# Minibinder design against an Enterobacteriaceae conjugative DNA transfer protein

The target was a type IV secretory system conjugative DNA transfer family protein from Enterobacteriaceae, possibly a single domain of it.

Target sequence: MTGFRGGKAERAKEIRAALENQRSNLDYMYSFQPLISSEGYLPPVIAEAKDVAHITNEQIRTANRAYDIVVPARFVSNPPTWKSYLLTGLMAQRIELPEPAAMPKDGKQRDIWKKAVALGWSDGRQKADEIFTANFNRLTRDYTGMLRYSTLLQQGMIKAPVITQQQQTVTGDKNRLMLGDKTKRMKQQAEFDINKRSWKPTIR

Starting binder sequence: MSKEEEKRKRREERDKELEQFLDELEKYEYEFLRNGGGPDDDDSEEELDKFLRSFDRLMEFLKEMILEQ

Modelled complex:
């Protein structure tokens, strides 16, 4: 629909402007840099559910709390930013006019065209809001999930990823010289520690 | 209470909430980095839950403010 792309693009522009007005607050509130480990990985995202129940024909299973690793740890070269989350799918787009043959030819066609464009425009604006809402929900989930990881790590309830490192003093070829070539690998992902004796111990 | 008085009071309440949240976030990040993952006592899960509830409330407020523009 011709108006859909226009409505989406204009609403995306409005959202981008509103976000820029909140730049300082967003920069301060969503600071991922302190969460990146000294080994260079972004922590996993942990989800929590309370009062869960799982019922099958053969059993009822309940828990007061459940944790899941919903996004594994990964190496990153740069910390994520709120911009990378919130602007996904909301970047500027160029809107092209329809082909001349599709343009209205008389007053009756013009009225039908205007109604179709208006409906498409409204739908496009709604889509932009839905994309933003989903982006915002994902940003919140990921950030809070990484904070939750740090608490569980301190309590001993989760194990950090196992990182291995190999280093070569000189590598390369005739056209490229690399000094101090280093490779880090995530040998083992973060995983929960179900041995309660590992949890924040009471020293006796 | 007039509409303008209600609007000013709402703005003051929002500013206070934002300021308090930002202070808590800064304090939590410092303790998090310094202590290796948050408060150092047995109620750290409860303190995180309180923080996250305030964080979610403020985030919903901010989301609605963006969409109302």
């Amino acid at each position: 629909m011709t108006g859909f792309r226009g409505g989406k693009a204009e609403r995306a522009k409005e959202i981008r402007a509103a976000l820029e007005n909140q730049r300082s607050n967003l920069d301060y509130m969503y600071s991922f840099q302190p969460l990146i480990s000294s080994e260079g990985y972004l922590p996993p995202v942990i989800a929590e559910a309370k009062d869960v129940a799982h019922i099958t024909n053969e059993q009822i299973r309940t828990a007061n709390r459940a944790y899941d690793i919903v996004v594994p740890a990964r190496f990153v070269s740069n910390p994520p930013t709120w911009k990378s989350y919130l602007l996904t799918g909301l970047m500027a787009q160029r809107i092209e006019l329809p082909e001349p043959a599709a343009m209205p030819k008389d007053g009756k066609q013009r009225d039908i065209w205007k109604k179709a464009v208006a409906l498409g425009w409204s739908d496009g604006r709604q889509k932009a809001d839905e994309i933003f809402t989903a982006n915002f929900n994902r940003l919140t989930r990921d950030y809070t999930g990484m904070l939750r990881y740090s608490t569980l790590l301190q309590q001993g309830m989760i194990k950090a990823p196992v990182i291995t490192q190999q280093q070569q003093t000189v590598t390369g070829d005739k056209n490229r010289l690399m000094l101090g070539d280093k490779t880090k690998r995530m040998k083992q992902q973060a995983e929960f520690d179900i041995n309660k004796r590992s949890w924040k111990p009471t020293i006796r | 209470m007039s509409k303008e008085e209600e609007k000013r009071k709402r703005r003051e309440e929002r500013d206070k909430e934002l300021e308090q949240f930002l202070d808590e976030l800064e304090k939590y990040e410092y303790e998090f980095l310094r202590n290796g993952g948050g408060p150092d006592d047995d109620d750290s899960e409860e303190e995180l839950d309180k923080f996250l509830r305030s964080f979610d409330r403020l985030m919903e407020f901010l989301k609605e403010m963006i969409l109302e523009q």

Nothing was measured at the bench, so all structures and effects on binding are a model's predictions.

Mutant 1. Tyr28Val + Leu33Gln + Phe55Tyr left computed binding about level with the starting design, which remained the current lead. Binder positions 28 and 33, in the first helix, had no lasting target contact before or after. In the second helix, Tyr55 kept the phenylalanine's contacts with target Tyr30, Tyr143 and Thr144, lost Thr140 and hydrogen-bonded to the backbone of target Met29. The binder also shifted position.

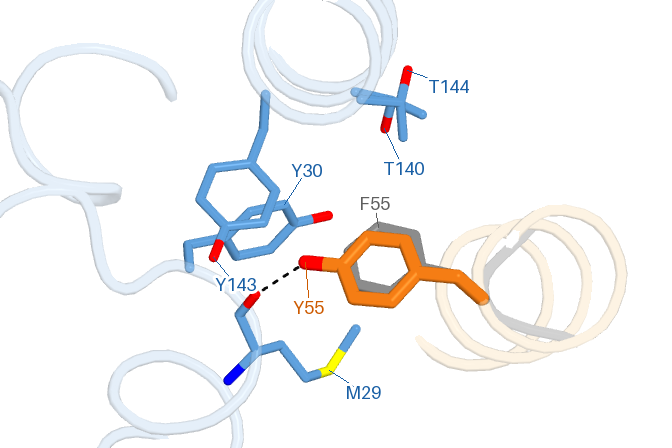
Phe55Tyr with target Met29, Tyr30, Thr140, Tyr143 and Thr144; the old side chain is gray, the new one orange and target residues blue. Here and below, any dashes link polar atoms that lie close in one sampled model; only those that persist from model to model count as bonds in the text.

Mutant 2. Gly38Ser made no real difference to predicted affinity and was not kept. Either residue in this binder loop only grazed target Gln154.

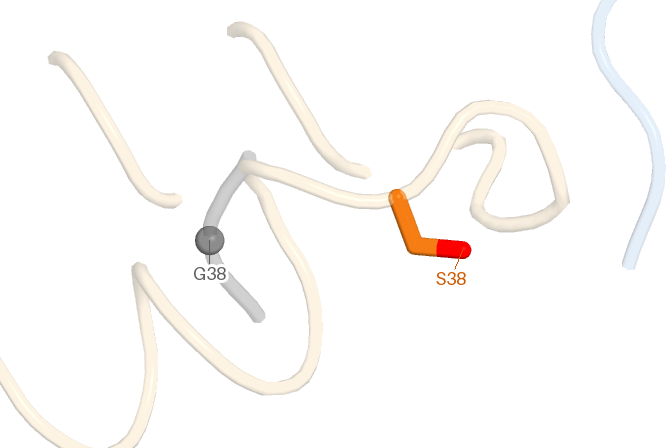
Gly38Ser, with the old binder overlaid on the new pose and no target residue near enough to draw.

Mutant 3. Glu26Asp tied with the current lead in the prediction and was set aside. The shorter acid, in the first helix, still hydrogen-bonded to target Tyr28 but no longer rested against it. Binder Glu45 also lost its salt bridge to target Arg65, at no apparent cost.

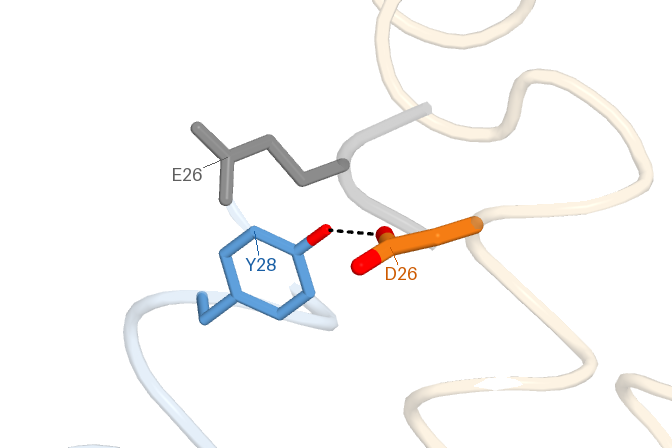
Glu26Asp with target Tyr28, the old binder overlaid on the new pose.

Mutant 4. With Pro39Thr + Ile66Ala + Glu68Trp, predicted affinity fell sharply, and the model could not place the binder reliably. Binder Pro39 and Glu68 had been peripheral, whereas Ile66, late in the second helix, had nestled among target Ala18, Leu19, Gln22 and Phe132. Losing that hydrophobic bulk was a plausible cause, though the replacements were not separated. The mutant was dropped.

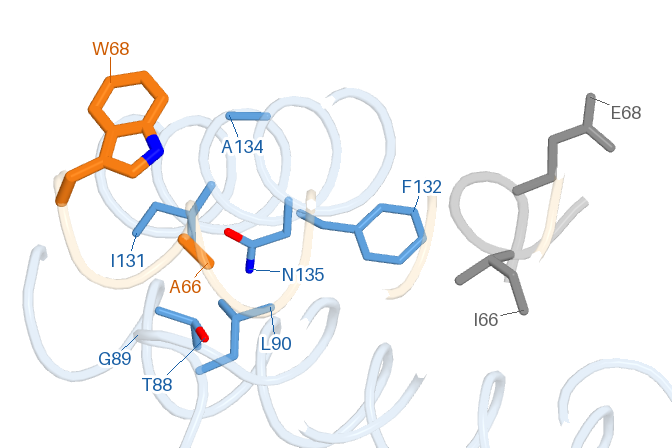
Ile66Ala and Glu68Trp overlaid on the earlier design's pose, with target residues including Leu90, Ile131, Phe132 and Asn135.

Mutant 5. Asp56Glu scored alongside the current lead and did not replace it. The longer acid, in the second helix, brushed target Thr144 as well as Thr140, but both contacts were marginal.

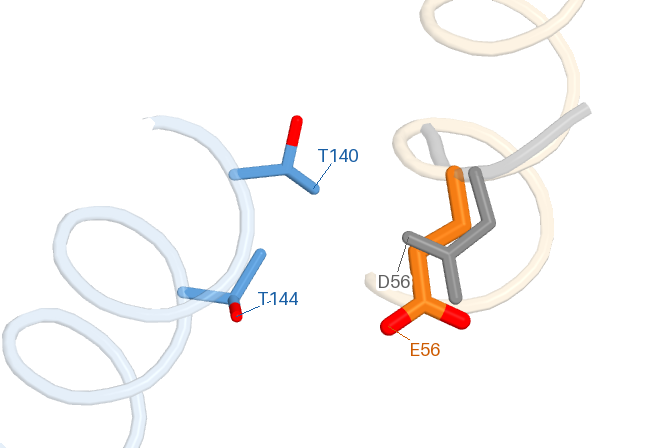
Asp56Glu with target Thr140 and Thr144.

Mutant 6. Computed binding went down with Leu67Ala, which was discarded. Near the end of the second helix, the leucine had lain against target Asp129 and Phe132 while its backbone hydrogen-bonded to target Arg11. The mutant's placement was uncertain. Since alanine retains the backbone, the missing nonpolar side chain probably explained the loss.

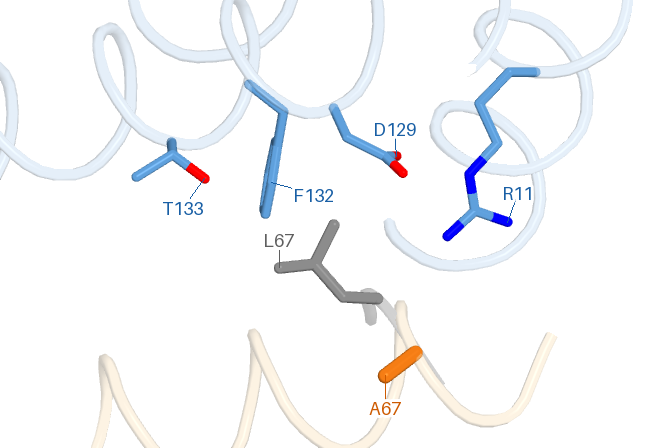
Leu67Ala with target Arg11, Asp129, Phe132 and Thr133.

Mutant 7. Met65Phe left predicted affinity essentially unchanged and was not adopted. The methionine, in the second helix, had leaned on target Gln22, which the ring hardly reached. The salt bridge from binder Glu45 to target Arg65 again disappeared without an evident penalty.

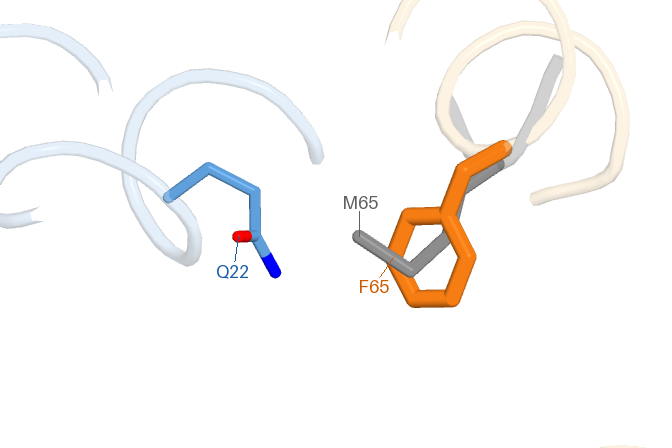
Met65Phe with target Gln22.

Mutant 8. Leu52Tyr came out ahead in the prediction and became the current lead. In the second helix, the leucine had contacted only target Thr144. Tyrosine extended to target Leu147 and Arg148 and hydrogen-bonded to their backbone. This wider coverage of the target helix likely outweighed some contacts lost by binder Phe55 and Met59.

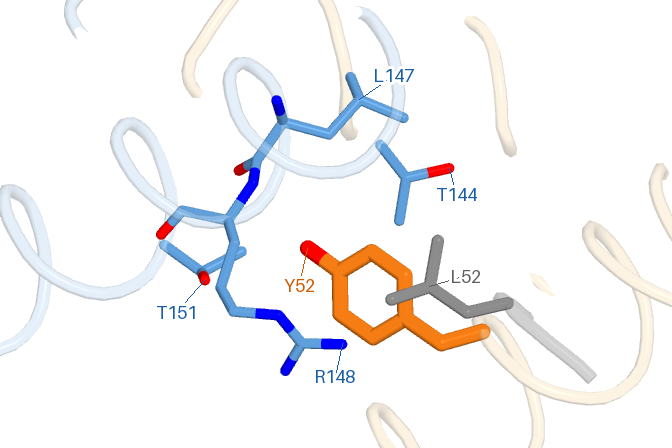
Leu52Tyr with target Thr144, Leu147, Arg148 and Thr151.

Mutant 9. Lys63Tyr scored far below the current lead and was dropped. The lysine, in the second helix, had lain against target Phe136 and hydrogen-bonded to target Asn137. No dependable pose emerged with tyrosine, perhaps because the rigid ring was too bulky for this site.

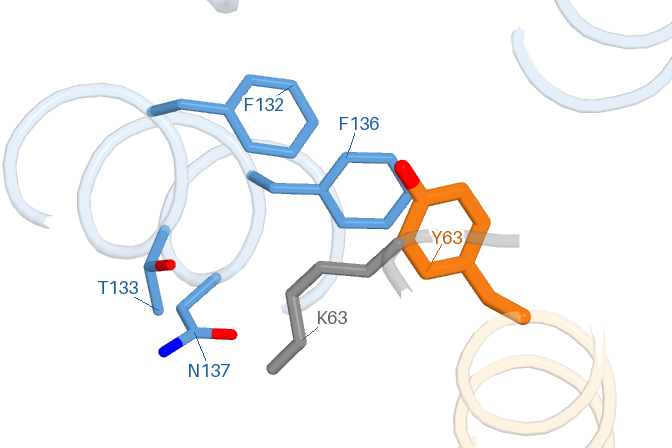
Lys63Tyr overlaid on the earlier design's pose, with target Phe132, Thr133, Phe136 and Asn137.

Mutant 10. Leu22Met + Glu31Arg + Lys63Met came out behind in the prediction and was not kept. In the first helix, Met22 held on to target Tyr28 but lost target Met29, and Arg31 gave up a faint contact with that tyrosine. Binder Met63 spread across target Phe132, Thr133 and Phe136 without the hydrogen bond to Asn137. Other contacts changed too, so no single replacement could be blamed.

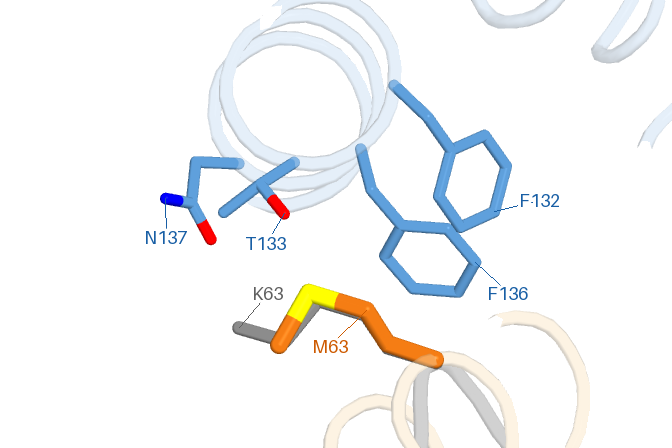
Lys63Met with target Phe132, Thr133, Phe136 and Asn137.

Mutant 11. Computed binding went down steeply for Glu26Ala + Leu62Asp + Lys63Ala, and no reliable complex was obtained. The alanines removed side chains that had hydrogen-bonded to target Tyr28 and Asn137. Binder Leu62 had sat among target Gln22, Leu26, Met29 and Phe136, a largely nonpolar patch where a charge should be costly, although that replacement was never tried alone. The current lead stood.

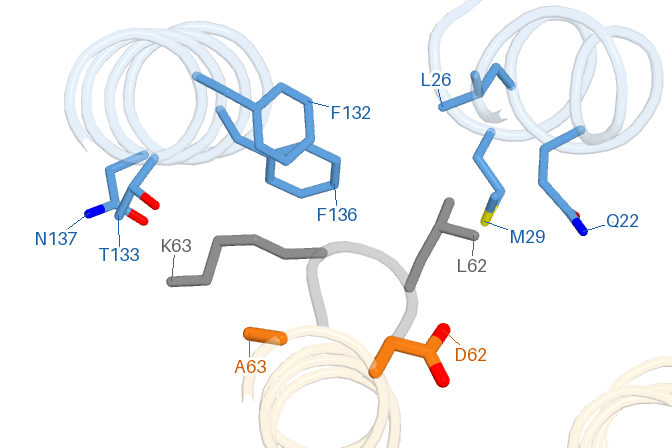
Leu62Asp and Lys63Ala overlaid on the earlier design's pose, with target residues including Gln22, Leu26, Met29, Phe136 and Asn137.

Mutant 12. Predicted affinity rose with Leu25Phe + Leu48Phe + Lys63Ile, and all were carried into the current lead. Phe25 gave a previously unengaged position in the first helix a contact with target Tyr28. In the second helix, Phe48 met target Thr151 as the leucine had, and Ile63 stayed against target Phe136 without bonding to Asn137. The pose moved and contacts around target Tyr28 rearranged, so this mutant alone could not apportion the gain.

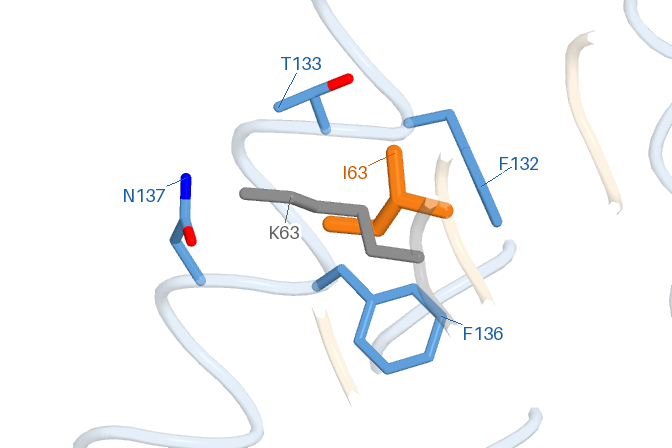
Lys63Ile with target Phe132, Thr133, Phe136 and Asn137.

Mutant 13. Glu45Gln scored above the current lead and took its place. Early in the second helix, glutamine still lay along target Arg65 but could not form the salt bridge. In the binder's loop, the Gly36 backbone switched its hydrogen bond from target Gln155 to Lys200, and Asp41 lost a salt bridge to target Arg204. These changes did not clearly explain the gain.

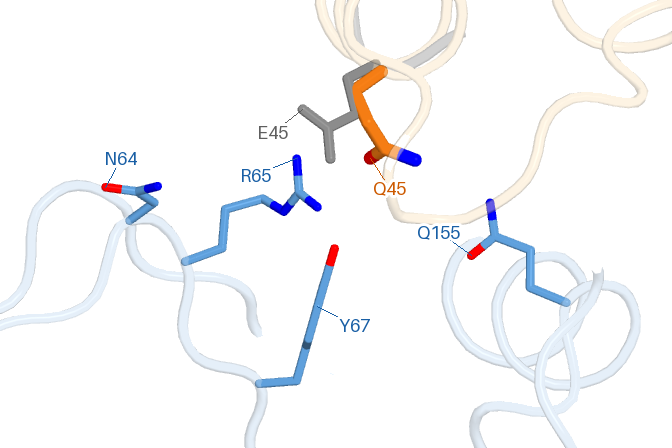
Glu45Gln with target Asn64, Arg65, Tyr67 and Gln155.

Mutant 14. With Ile66Val, predicted affinity fell, so isoleucine stayed. Valine kept target Ala18 and Phe132 but exchanged Gln22 for Ile15, and binder Gly36 lost its bond to target Lys200. Being one carbon smaller, valine probably filled the site less well, consistent with mutant 4.

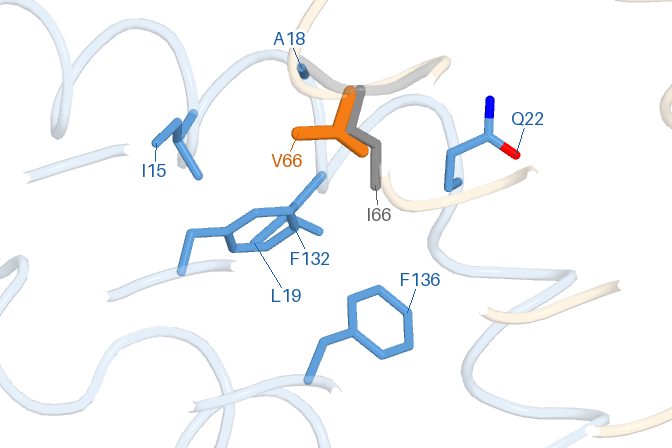
Ile66Val with target Ile15, Ala18, Leu19, Gln22, Phe132 and Phe136.

Mutant 15. The reversion Phe48Leu came out behind in the prediction and was not retained. Leucine scarcely reached target Thr151, where the ring had made firm contact. This isolated a benefit of phenylalanine in the current lead, probably from its broader surface.

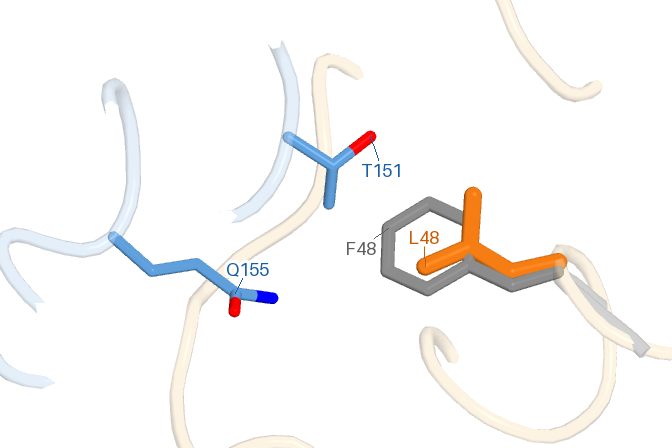
Phe48Leu with target Thr151 and Gln155.

Mutant 16. Ile63Leu scored below the current lead, which was kept. Leucine reached target Phe132 and Thr133 in addition to Phe136, but binder Leu62 lost target Met29 and binder Leu67 lost target Ile15. Isoleucine's branching near the backbone may have let its neighbours seat better.

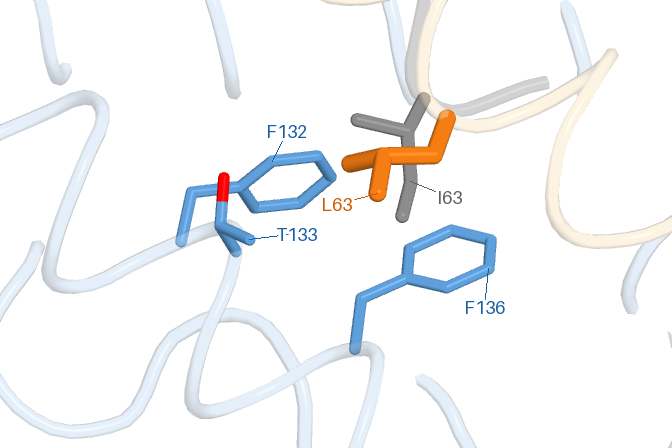
Ile63Leu with target Phe132, Thr133 and Phe136.

The best design overall was mutant 13, carrying Leu25Phe + Glu45Gln + Leu48Phe + Leu52Tyr + Lys63Ile. Its predicted affinity was far above that of the starting design, and its interface was modelled with confidence.

Final binder sequence: MSKEEEKRKRREERDKELEQFLDEFEKYEYEFLRNGGGPDDDDSQEEFDKFYRSFDRLMEFLIEMILEQ

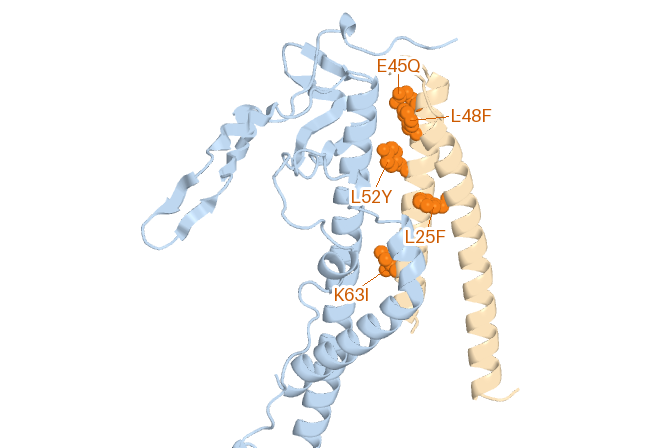
The final complex, with the target pale blue, the binder pale orange and side chains that differ from the start as orange spheres.

The predictions favored a binder whose second helix laid a mostly hydrophobic face along the target's helices. Aromatic residues suited one end: Phe48 against target Thr151, Tyr52 against target Thr144 and Arg148, and the original Phe51 and Phe55 against the patch including target Tyr143 and Leu147. Aliphatic residues suited the other end, where Leu62, Ile63, Ile66 and Leu67 covered the surface around target Phe132 and Phe136. Neutral Gln45 was preferred to glutamate beside target Arg65. In the first helix, Phe25, Glu26 and Glu29 met target Tyr28, though the separate value of Phe25 was untested.

The predictions argued against shrinking binder positions 48, 66 or 67, against tyrosine or leucine in place of the retained residues at 63 and, less certainly, against a charge at 62. The single replacements tried at binder positions 26, 38, 56 and 65 brought no computed gain.